User: What is the target, and where is its site?

Reply: It is a PilZ domain-containing protein from Acidobacteriota, possibly just one domain of it. The site spans several strands and adjoining loops, mixing hydrophobic and charged side chains. Every structure and outcome here is computed, and none is measured.

User: The target sequence is: MTMQSPANTRRWPRYPVNLPVSILLCDGPKEKHVSGLGIEISEGGMSLYAGIPLQPGDLTEIEFSQPHHARITAVVRNRTGYWFGLEFISRLLS

The starting antibody Fv is: VH: QVQLVQSGAELKKPGSSVKVSCKASGYTFTDYSMNWVKQAPGQGLEWIGRIDPGDGDTHYNQDFKDKATLTVDKSTNTAYMELSSLRSEDTAVYYCARGLTRYIGDWGQGTLVTVSS VL: DIQMTQSPSTLSASVGDRVTITCKASENISYFLSWYQQKPGKAPKLLIYGAKILETGVPSRFSGSGSGTDFTLTISSLQPDDFATYYCGQKSKGEFTFGQGTKVEVK

The predicted pose of the binder on its target:
């Protein structure tokens, strides 16, 4: 797995993964979580499959434990059916 | 590209009702919530509630649940807010606004509702 | 209900000034804060969402920062077009709440 590259001033390297994720769908007093599958990750974002009602521009939180436990706020940038491209608002290692 | 066009100003008597419309264009109407916001003269913004046009589900600010009724017409991409039992404190500009999960994006131009005897 | 407290309520400034407006949430709202600009007689306009993401078409002199409970909107060099009222808003747990507003006016 390639970590951060010298070109990180422009883009982050992307890694194919098979990463179980939990997607927060809190729109009420209780948190609701839906399972999803991350298929590509970088320091700046992730793509994943999930049965979630999110649209481009929506904000959410993604939680996963591999390679390290992380809880990250992200914005949906693209959607095709059950596939979602997300951009992280917080840094993956921050 | 996204446009929300609201119906015109209303002058109403106390005790009556009013129905404000908001016609949406430039996006898939059923993919985003429609929100309504009150702004009384010289005051800040107060969220009234939202409606999800796909299934008609609604969520109201508790202060407005006995005052406002939100509906949609999916065939015309139009959202409606009805205010009942109008009183002088209901005088305000009312906005419709397209919602995303955690914020409001696009706003209509506003509809002035004036309640006077 | 999550309370949003803005400060200051009114701010007098000159063209070219650096302007800072703060917004404090009564509980943790993560990054789920947005900033709106409203000019007299006009609808509010989204400036920033996700605490720090500029909406398309918003000038780069606007920036947002913060997470959790403390948030800041900064205008790096105030322009004549920036005299307006600014609101923060949050929706972290279903209900949408706004700060009371900050009026930025000519000094």
């Amino acid at each position: 797995m390639t970590m951060q590259s010298p070109a990180n001033t422009r883009r982050w390297p992307r890694y194919p993964v098979n990463l179980p994720v939990s997607i927060l769908l809190c729109d009420g007093p209780k948190e609701k979580h839906v399972s999803g599958l991350g298929i590509e990750i970088s320091e700046g974002g992730m793509s994943l499959y999930a049965g979630i009602p999110l649209q481009p521009g929506d904000l959410t939180e993604i939680e996963f434990s591999q390679p390290h436990h992380a809880r990250i706020t992200a914005v949906v940038r693209n959607r095709t059916g059950y596939w979602f491209g997300l951009e992280f608002i917080s840094r993956l290692l921050s | 590209q996204v446009q929300l066009v609201q119906s015109g100003a209303e002058l109403k008597k106390p005790g009556s009702s009013v129905k404000v419309s908001c016609k949406a264009s430039g996006y898939t109407f059923t993919d985003y919530s429609m929100n309504w916001v009150k702004q009384a003269p010289g005051q800040g913004l107060e969220w009234i509630g939202r409606i999800d046009p796909g299934d008609g589900d609604t969520h109201y600010n508790q202060d407005f649940k006995d005052k406002a009724t939100l509906t949609v017409d999916k065939s015309t991409n139009t959202a409606y807010m009805e205010l009942s039992s109008l009183r002088s404190e209901d005088t305000a500009v009312y906005y419709c606004a397209r919602g995303l999960t955690r914020y409001i994006g696009d706003w209509g131009q506003g509809t002035l509702v004036t309640v006077s005897s | 209900d999550i309370q949003m407290t803005q400060s200051p309520s009114t701010l007098s400034a000159s063209v070219g000034d650096r302007v800072t407006i703060t917004c404090k949430a009564s509980e943790n709202i993560s990054y789920f804060l947005s900033w709106y600009q409203q000019k007299p007689g006009k609808a509010p306009k989204l400036l920033i969402y996700g605490a720090k993401i500029l909406e398309t078409g918003v000038p780069s002199r606007f920036s947002g920062s913060g997470s959790g409970t403390d948030f800041t909107l900064t205008i790096s060099s105030l322009q004549p077009d920036d005299f307006a009222t600014y609101y923060c808003g949050q929706k972290s747990k279903g209900e949408f709440t706004f700060g009371q507003g900050t009026k930025v006016e000519v000094k």

How do we name the residues?

Reply: H: and L: mark the binder's heavy and light chains, and target residues have no prefix. Numbering is sequential along each chain. Each variant is compared with the parent, the best design so far.

User: What happens with H:Y32L, H:L100I and L:Y31F?

Reply: The predicted effect is strongly negative. In the parent, H:Y32 rests against Q55, H:L100 against G57 and D58, and L:Y31 against T73, I89 and S90. The variant has no reliable modelled placement, so its contacts cannot show which edit matters.

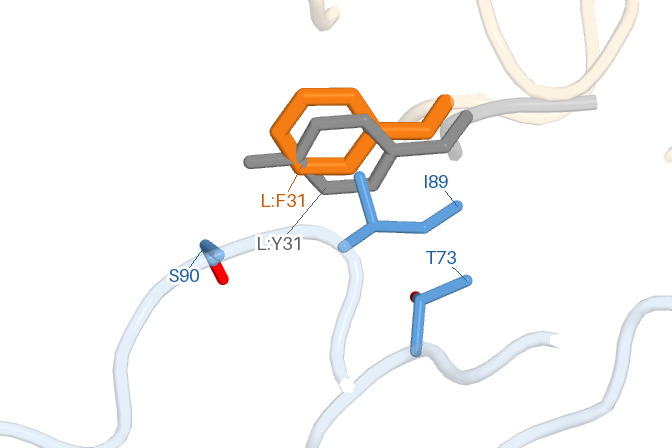
L:Y31F near T73, I89 and S90, with the old side chain gray, the new one orange and target residues blue. Only one of the repeated predictions is pictured each time, with dashes for its possible hydrogen bonds; the text goes by what most predictions agree on, which may be fewer bonds.

User: And H:L100I with H:R102Y and H:Y103R?

Reply: This is predicted to be very damaging. All lie in CDR-H3, where H:R102 touches L59 and H:Y103 hydrogen-bonds to the G57 backbone. Again the docking is too uncertain to describe new contacts.

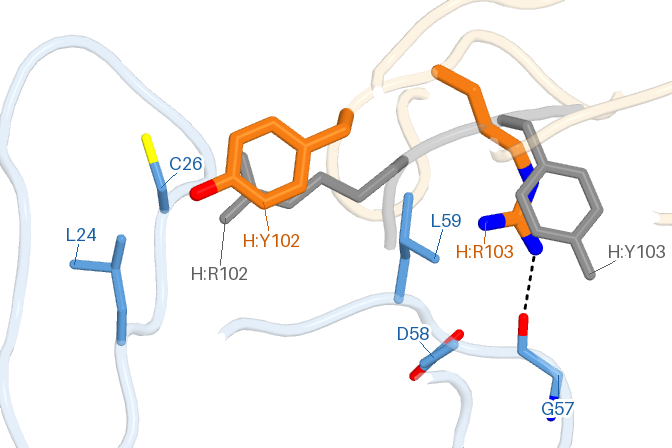
H:R102Y and H:Y103R near C26, G57 and L59.

User: What about H:D31R, H:R50Q and H:L100I?

Reply: Their predicted effect is strongly negative. H:R31 keeps the Q55 contact and adds P53, but H:Q50 trades a salt bridge with D27 for a hydrogen bond to its backbone. H:I100 only grazes G57 and D58, and H:T101 loses its backbone hydrogen bond to D58. Every variant so far includes H:L100I, which makes it suspect without isolating it.

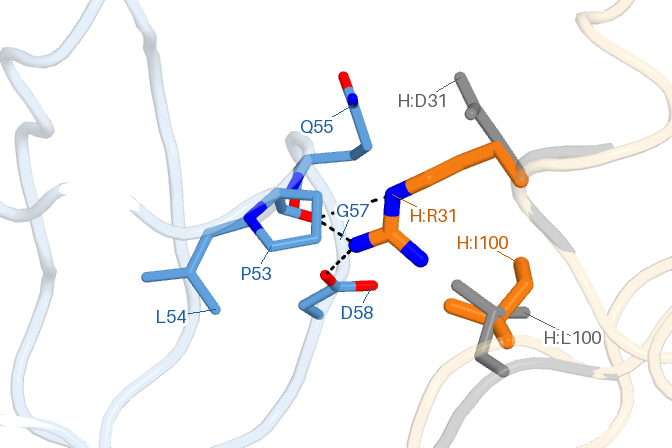
H:D31R and H:L100I near P53, Q55 and D58, with the old binder laid onto the new pose.

User: How do H:L100Q, H:R102G and L:K52I fare?

Reply: They are predicted to be advantageous, and this variant becomes the parent. H:Q100 swaps packing for a hydrogen bond to the P56 backbone. H:G102 hardly reaches L59, while L:I52 keeps the I89 contact without lysine's hydrogen bond. H:R50 loses its salt bridge, but H:T101 gains L54 and a hydrogen bond to D27. Glycine may let the loop settle differently, though the edits share the credit.

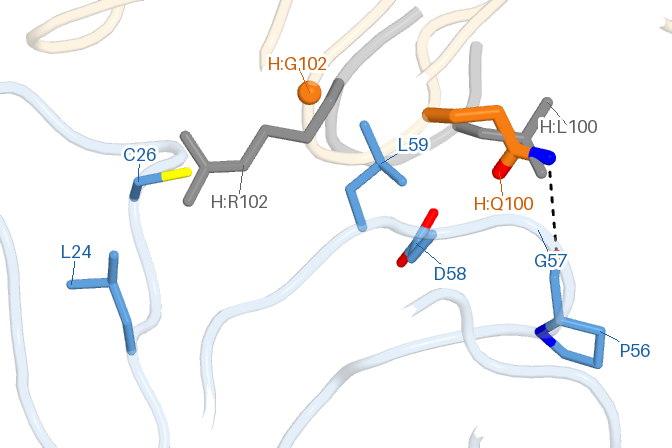
H:L100Q and H:R102G near P56, D58 and L59.

User: What does H:Y32D do?

Reply: Its predicted effect is negative. The CDR-H1 ring lying against Q55 gives way to a carboxylate close to D58, and the like charges probably repel. H:T101 also loses hold of D27.

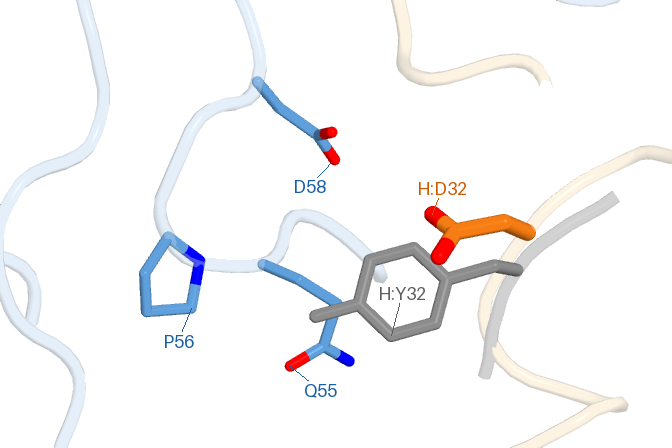
H:Y32D near Q55, P56 and D58.

User: And L:Y49D?

Reply: It is predicted to be damaging. This framework tyrosine hydrogen-bonds to R77. Aspartate might seem a natural partner for arginine, but it is apparently too short and only brushes L59.

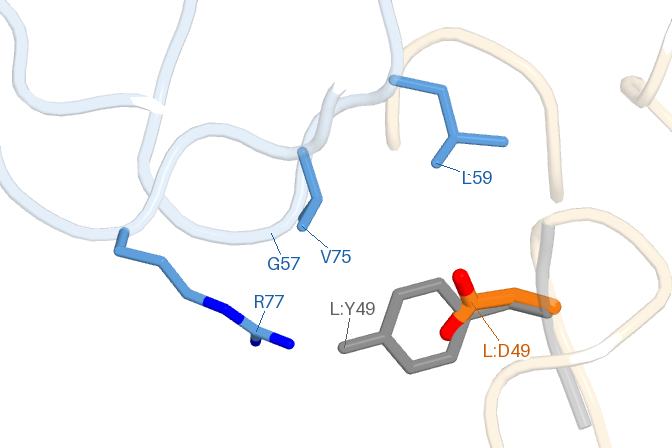
L:Y49D near L59, V75 and R77.

User: What about H:Y103F?

Reply: The predicted effect is negative, and large. Phenylalanine still lies against G57 and L59 but cannot hydrogen-bond to the G57 backbone. Since only the hydroxyl is removed, that bond appears to be an important anchor.

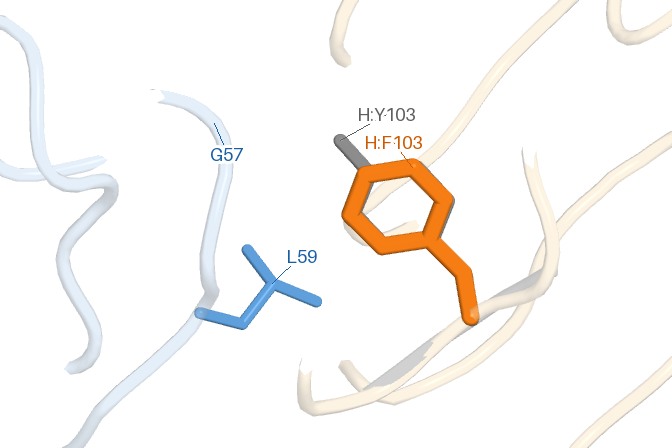
H:Y103F beside G57 and L59.

User: How about L:Y31F, L:Y49R and L:K93R?

Reply: Together they are predicted to be highly damaging. In the parent, L:Y31 contacts T73 and I89, L:Y49 bonds to R77, and L:K93 skims G28 and P29. An arginine near R77 could be repelled, but without a dependable modelled complex that remains a guess.

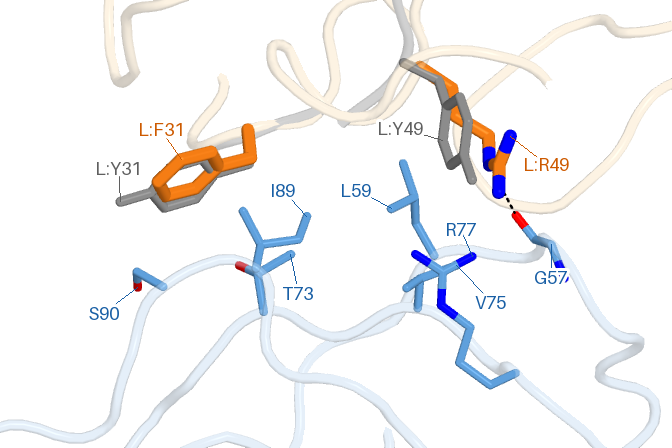
L:Y31F and L:Y49R near T73, R77 and I89.

User: What comes of H:T101H?

Reply: The predicted effect is positive, and the edit is carried forward. Threonine's side-chain hydrogen bonds to D27 and D58 give way to histidine's bonds with the C26 and L59 backbone. The ring adds L25 to its contacts with D27, L54 and D58, and the residue's main-chain bonds to D58 and L59 persist. H:R50 also regains its D27 salt bridge. A larger polar side chain seems to fill this spot better.

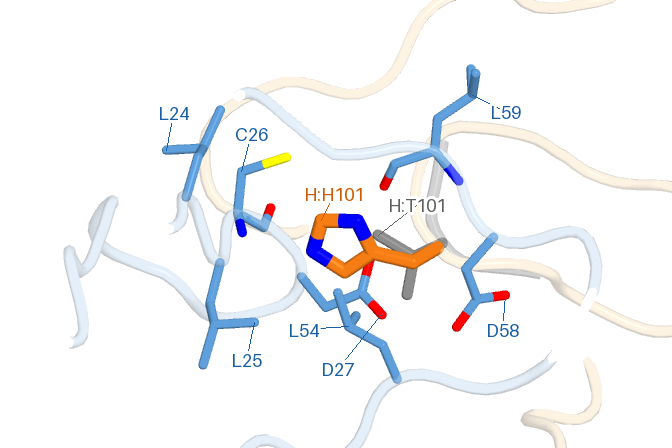
H:T101H among L25, C26, D27, L54, D58 and L59.

User: And L:Y31L with L:F32L?

Reply: This CDR-L1 pair is predicted to be very damaging. L:L31 retains T73 and I89, but L:L32 keeps only L59, where phenylalanine also reaches L24 and T60. The H:R50 salt bridge and the H:H101 contact with L25 disappear. Leucine may cover too little surface at L:32, though neither edit is tested alone.

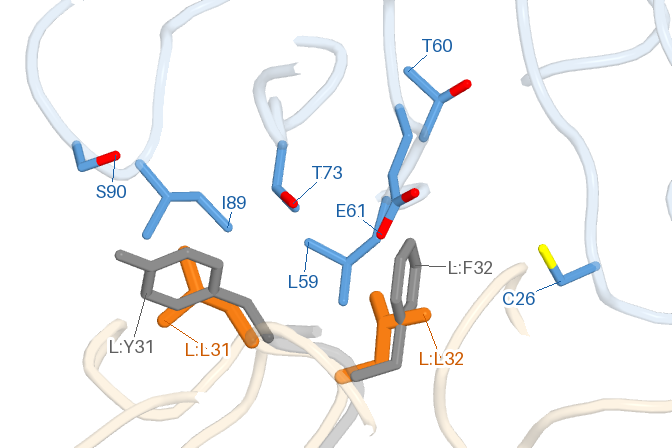
L:Y31L and L:F32L near L59, T60, T73 and I89.

User: What about H:Y103M with L:F32W?

Reply: A large negative effect is predicted. Methionine makes no lasting target contact, giving up both tyrosine's packing and its G57 bond. Tryptophan keeps L59 and T60 and exchanges L24 for C26, while CDR-H1 lets go of Q55. Given the H:Y103F result, losing the tyrosine could suffice to explain this.

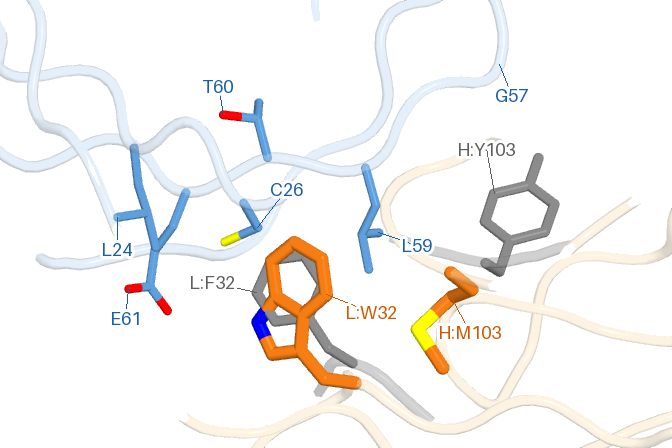
L:F32W and H:Y103M near C26, G57, L59 and T60.

User: How do H:D31Q and H:R50K compare?

Reply: They are predicted to be neutral, so the parent stays. Glutamine touches Q55 as aspartate does. Lysine preserves the D27 salt bridge and adds a bond to that residue's backbone, while L:S30 loses its bond to E61. The edited positions keep their main roles, which probably explains the tolerance.

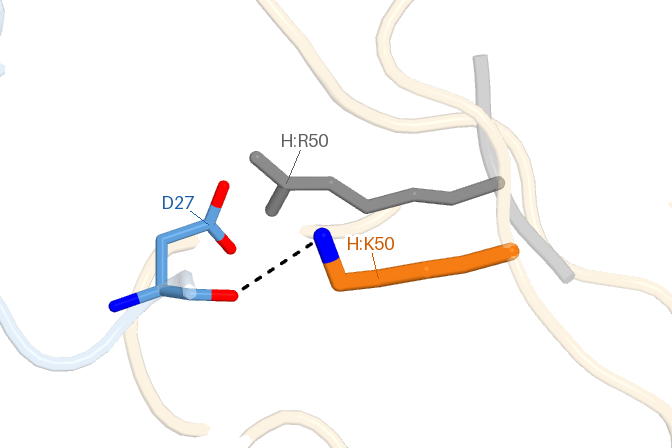
H:R50K beside D27.

User: And L:F32Y with L:K93D?

Reply: Here the predicted effect is negative. L:Y32 keeps L59 but exchanges L24 and T60 for E61, and H:H101 loses its side-chain bonds to the C26 and L59 backbone. L:D93, like the lysine, only skims G28 and P29. The added hydroxyl may shift the ring unfavorably, but the charge reversal could also contribute.

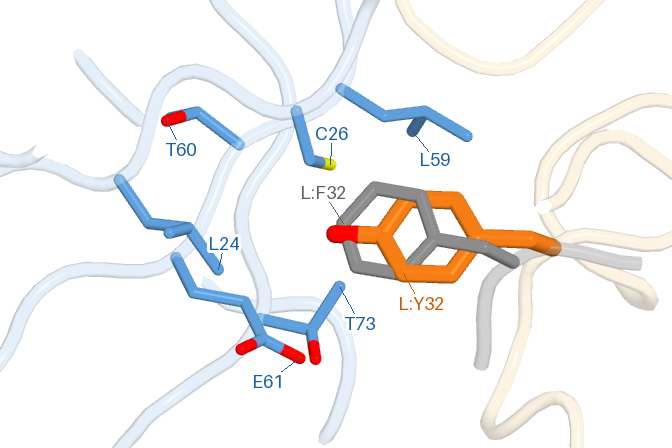
L:F32Y near L24, L59, T60 and E61.

User: What do L:Y31E and L:S92Y do?

Reply: The pair is predicted to be advantageous and joins the parent. Glutamate keeps the contacts with T73 and I89 and adds a hydrogen bond to T73. In CDR-L3, where serine has no stable contact, L:Y92 lies against L24 and E61 and hydrogen-bonds to E61. These gains plausibly outweigh losing the L:K91 salt bridge to D27 and a backbone bond from L:G94 to G28. Either edit, or both, may be responsible.

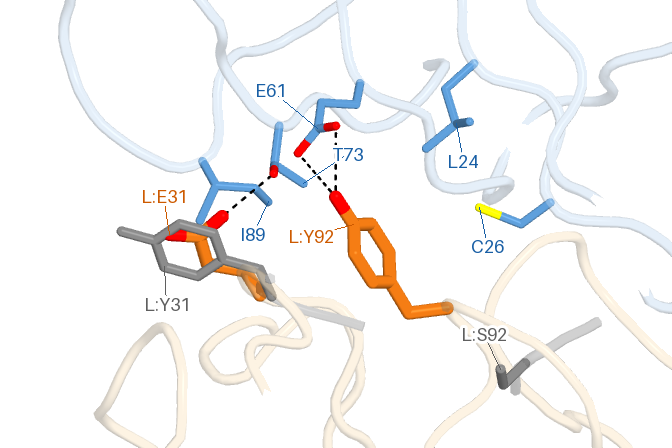
L:Y31E and L:S92Y near L24, E61, T73 and I89.

User: What about H:D31Q, H:G102Y and L:S30N?

Reply: The combination is predicted to be damaging. Unlike glycine, H:Y102 makes extensive contact, including hydrogen bonds to the L24 and C26 backbone. However, H:H101 loses L54 and its backbone bond to D58, both H:31 and H:32 leave Q55, and H:R50 approaches the like-charged K30. L:N30 keeps serine's bond to E61 but not to T73. The new contacts seem to come at the expense of existing ones.

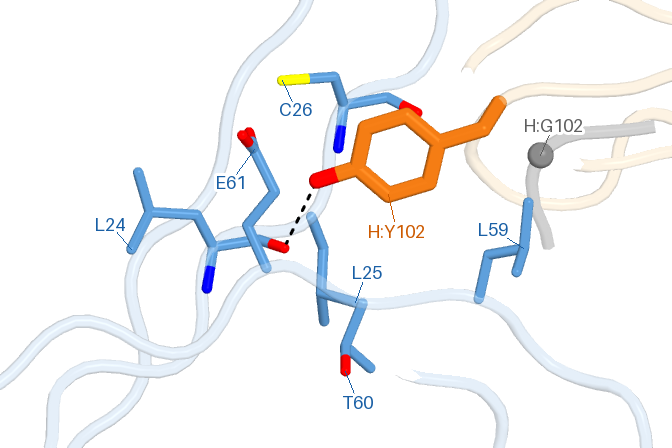
H:G102Y near L24, L25, C26, L59 and T60.

User: And H:H59F, H:G102M and L:Y49W?

Reply: Their predicted effect is strongly negative. Each touches more of the target: H:F59 adds G28 to P29, H:M102 reaches C26 and L59, and L:W49 adds G57 and V75 to L59. L:F32 loses C26 and L:Y92 loses its packing against E61. Crowding is possible, but the contacts do not explain so large a drop.

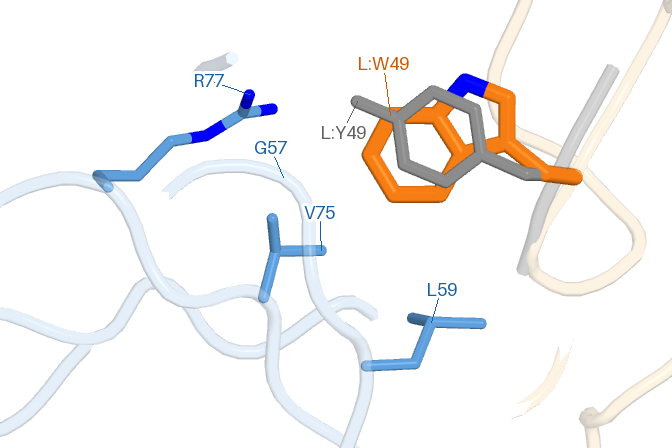
L:Y49W near G57, L59, V75 and R77.

User: What happens with H:G102R and L:I52K?

Reply: Restoring these starting residues is predicted to be very damaging. L:K52 recovers its bond to the I89 backbone, and H:R102, where glycine makes almost no contact, forms salt bridges with E31 and E61 while approaching the like-charged R71. The binder shifts, CDR-H1 loses Q55, and H:H101 loses L54. The long side chain may not fit the parent's arrangement, though the edits are not separated.

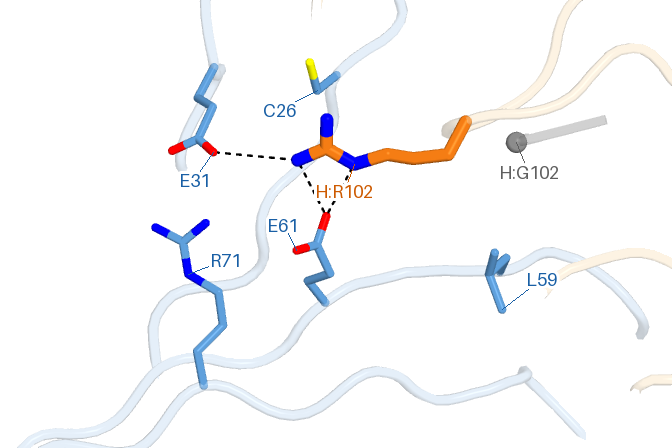
H:G102R near C26, E31, E61 and R71.

User: Which design is best overall?

Reply: The one carrying H:L100Q, H:T101H, H:R102G, L:Y31E, L:K52I and L:S92Y. It is predicted to be far better than the start, and its interface is modelled with confidence.

Its sequence is: VH: QVQLVQSGAELKKPGSSVKVSCKASGYTFTDYSMNWVKQAPGQGLEWIGRIDPGDGDTHYNQDFKDKATLTVDKSTNTAYMELSSLRSEDTAVYYCARGQHGYIGDWGQGTLVTVSS VL: DIQMTQSPSTLSASVGDRVTITCKASENISEFLSWYQQKPGKAPKLLIYGAIILETGVPSRFSGSGSGTDFTLTISSLQPDDFATYYCGQKYKGEFTFGQGTKVEVK

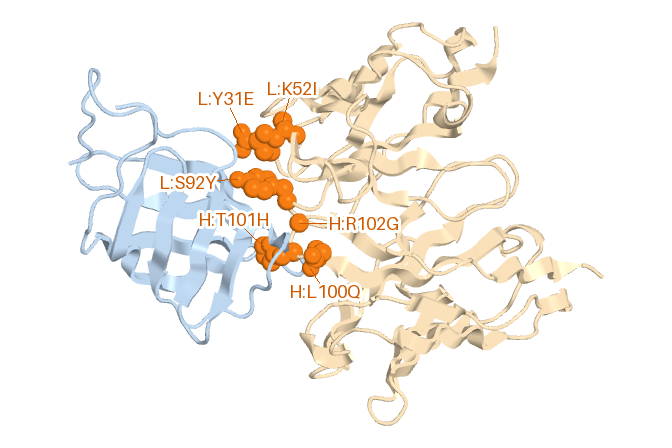
The whole final complex, with the target pale blue, the binder pale orange and side chains that differ from the start as orange spheres.

User: What does this target want from a binder?

Reply: The predictions favor a CDR-H3 that engages the target's backbone around G57 to L59. The clearest evidence, from single edits, supports tyrosine at H:103, whose hydroxyl bonds to G57, and histidine at H:101, nestled against L25, L54 and D58. Tyrosine is also preferred to aspartate at H:32, beside Q55, and at L:49, beside L59.

Evidence from combined edits favors glutamine at H:100 and glycine at H:102. On the light chain it favors phenylalanine at L:32 over L59 and T60, isoleucine at L:52 against I89, and side chains that both pack and hydrogen-bond: L:E31 at T73 and L:Y92 at E61. Near D27, H:50 appears to accept either arginine or lysine.

The predictions argue against removing the H:103 hydroxyl or placing aspartate at H:32 or L:49. Less directly, they discourage isoleucine at H:100, replacing L:F32, and bulky residues at H:102, where added contacts repeatedly accompany losses elsewhere in the interface.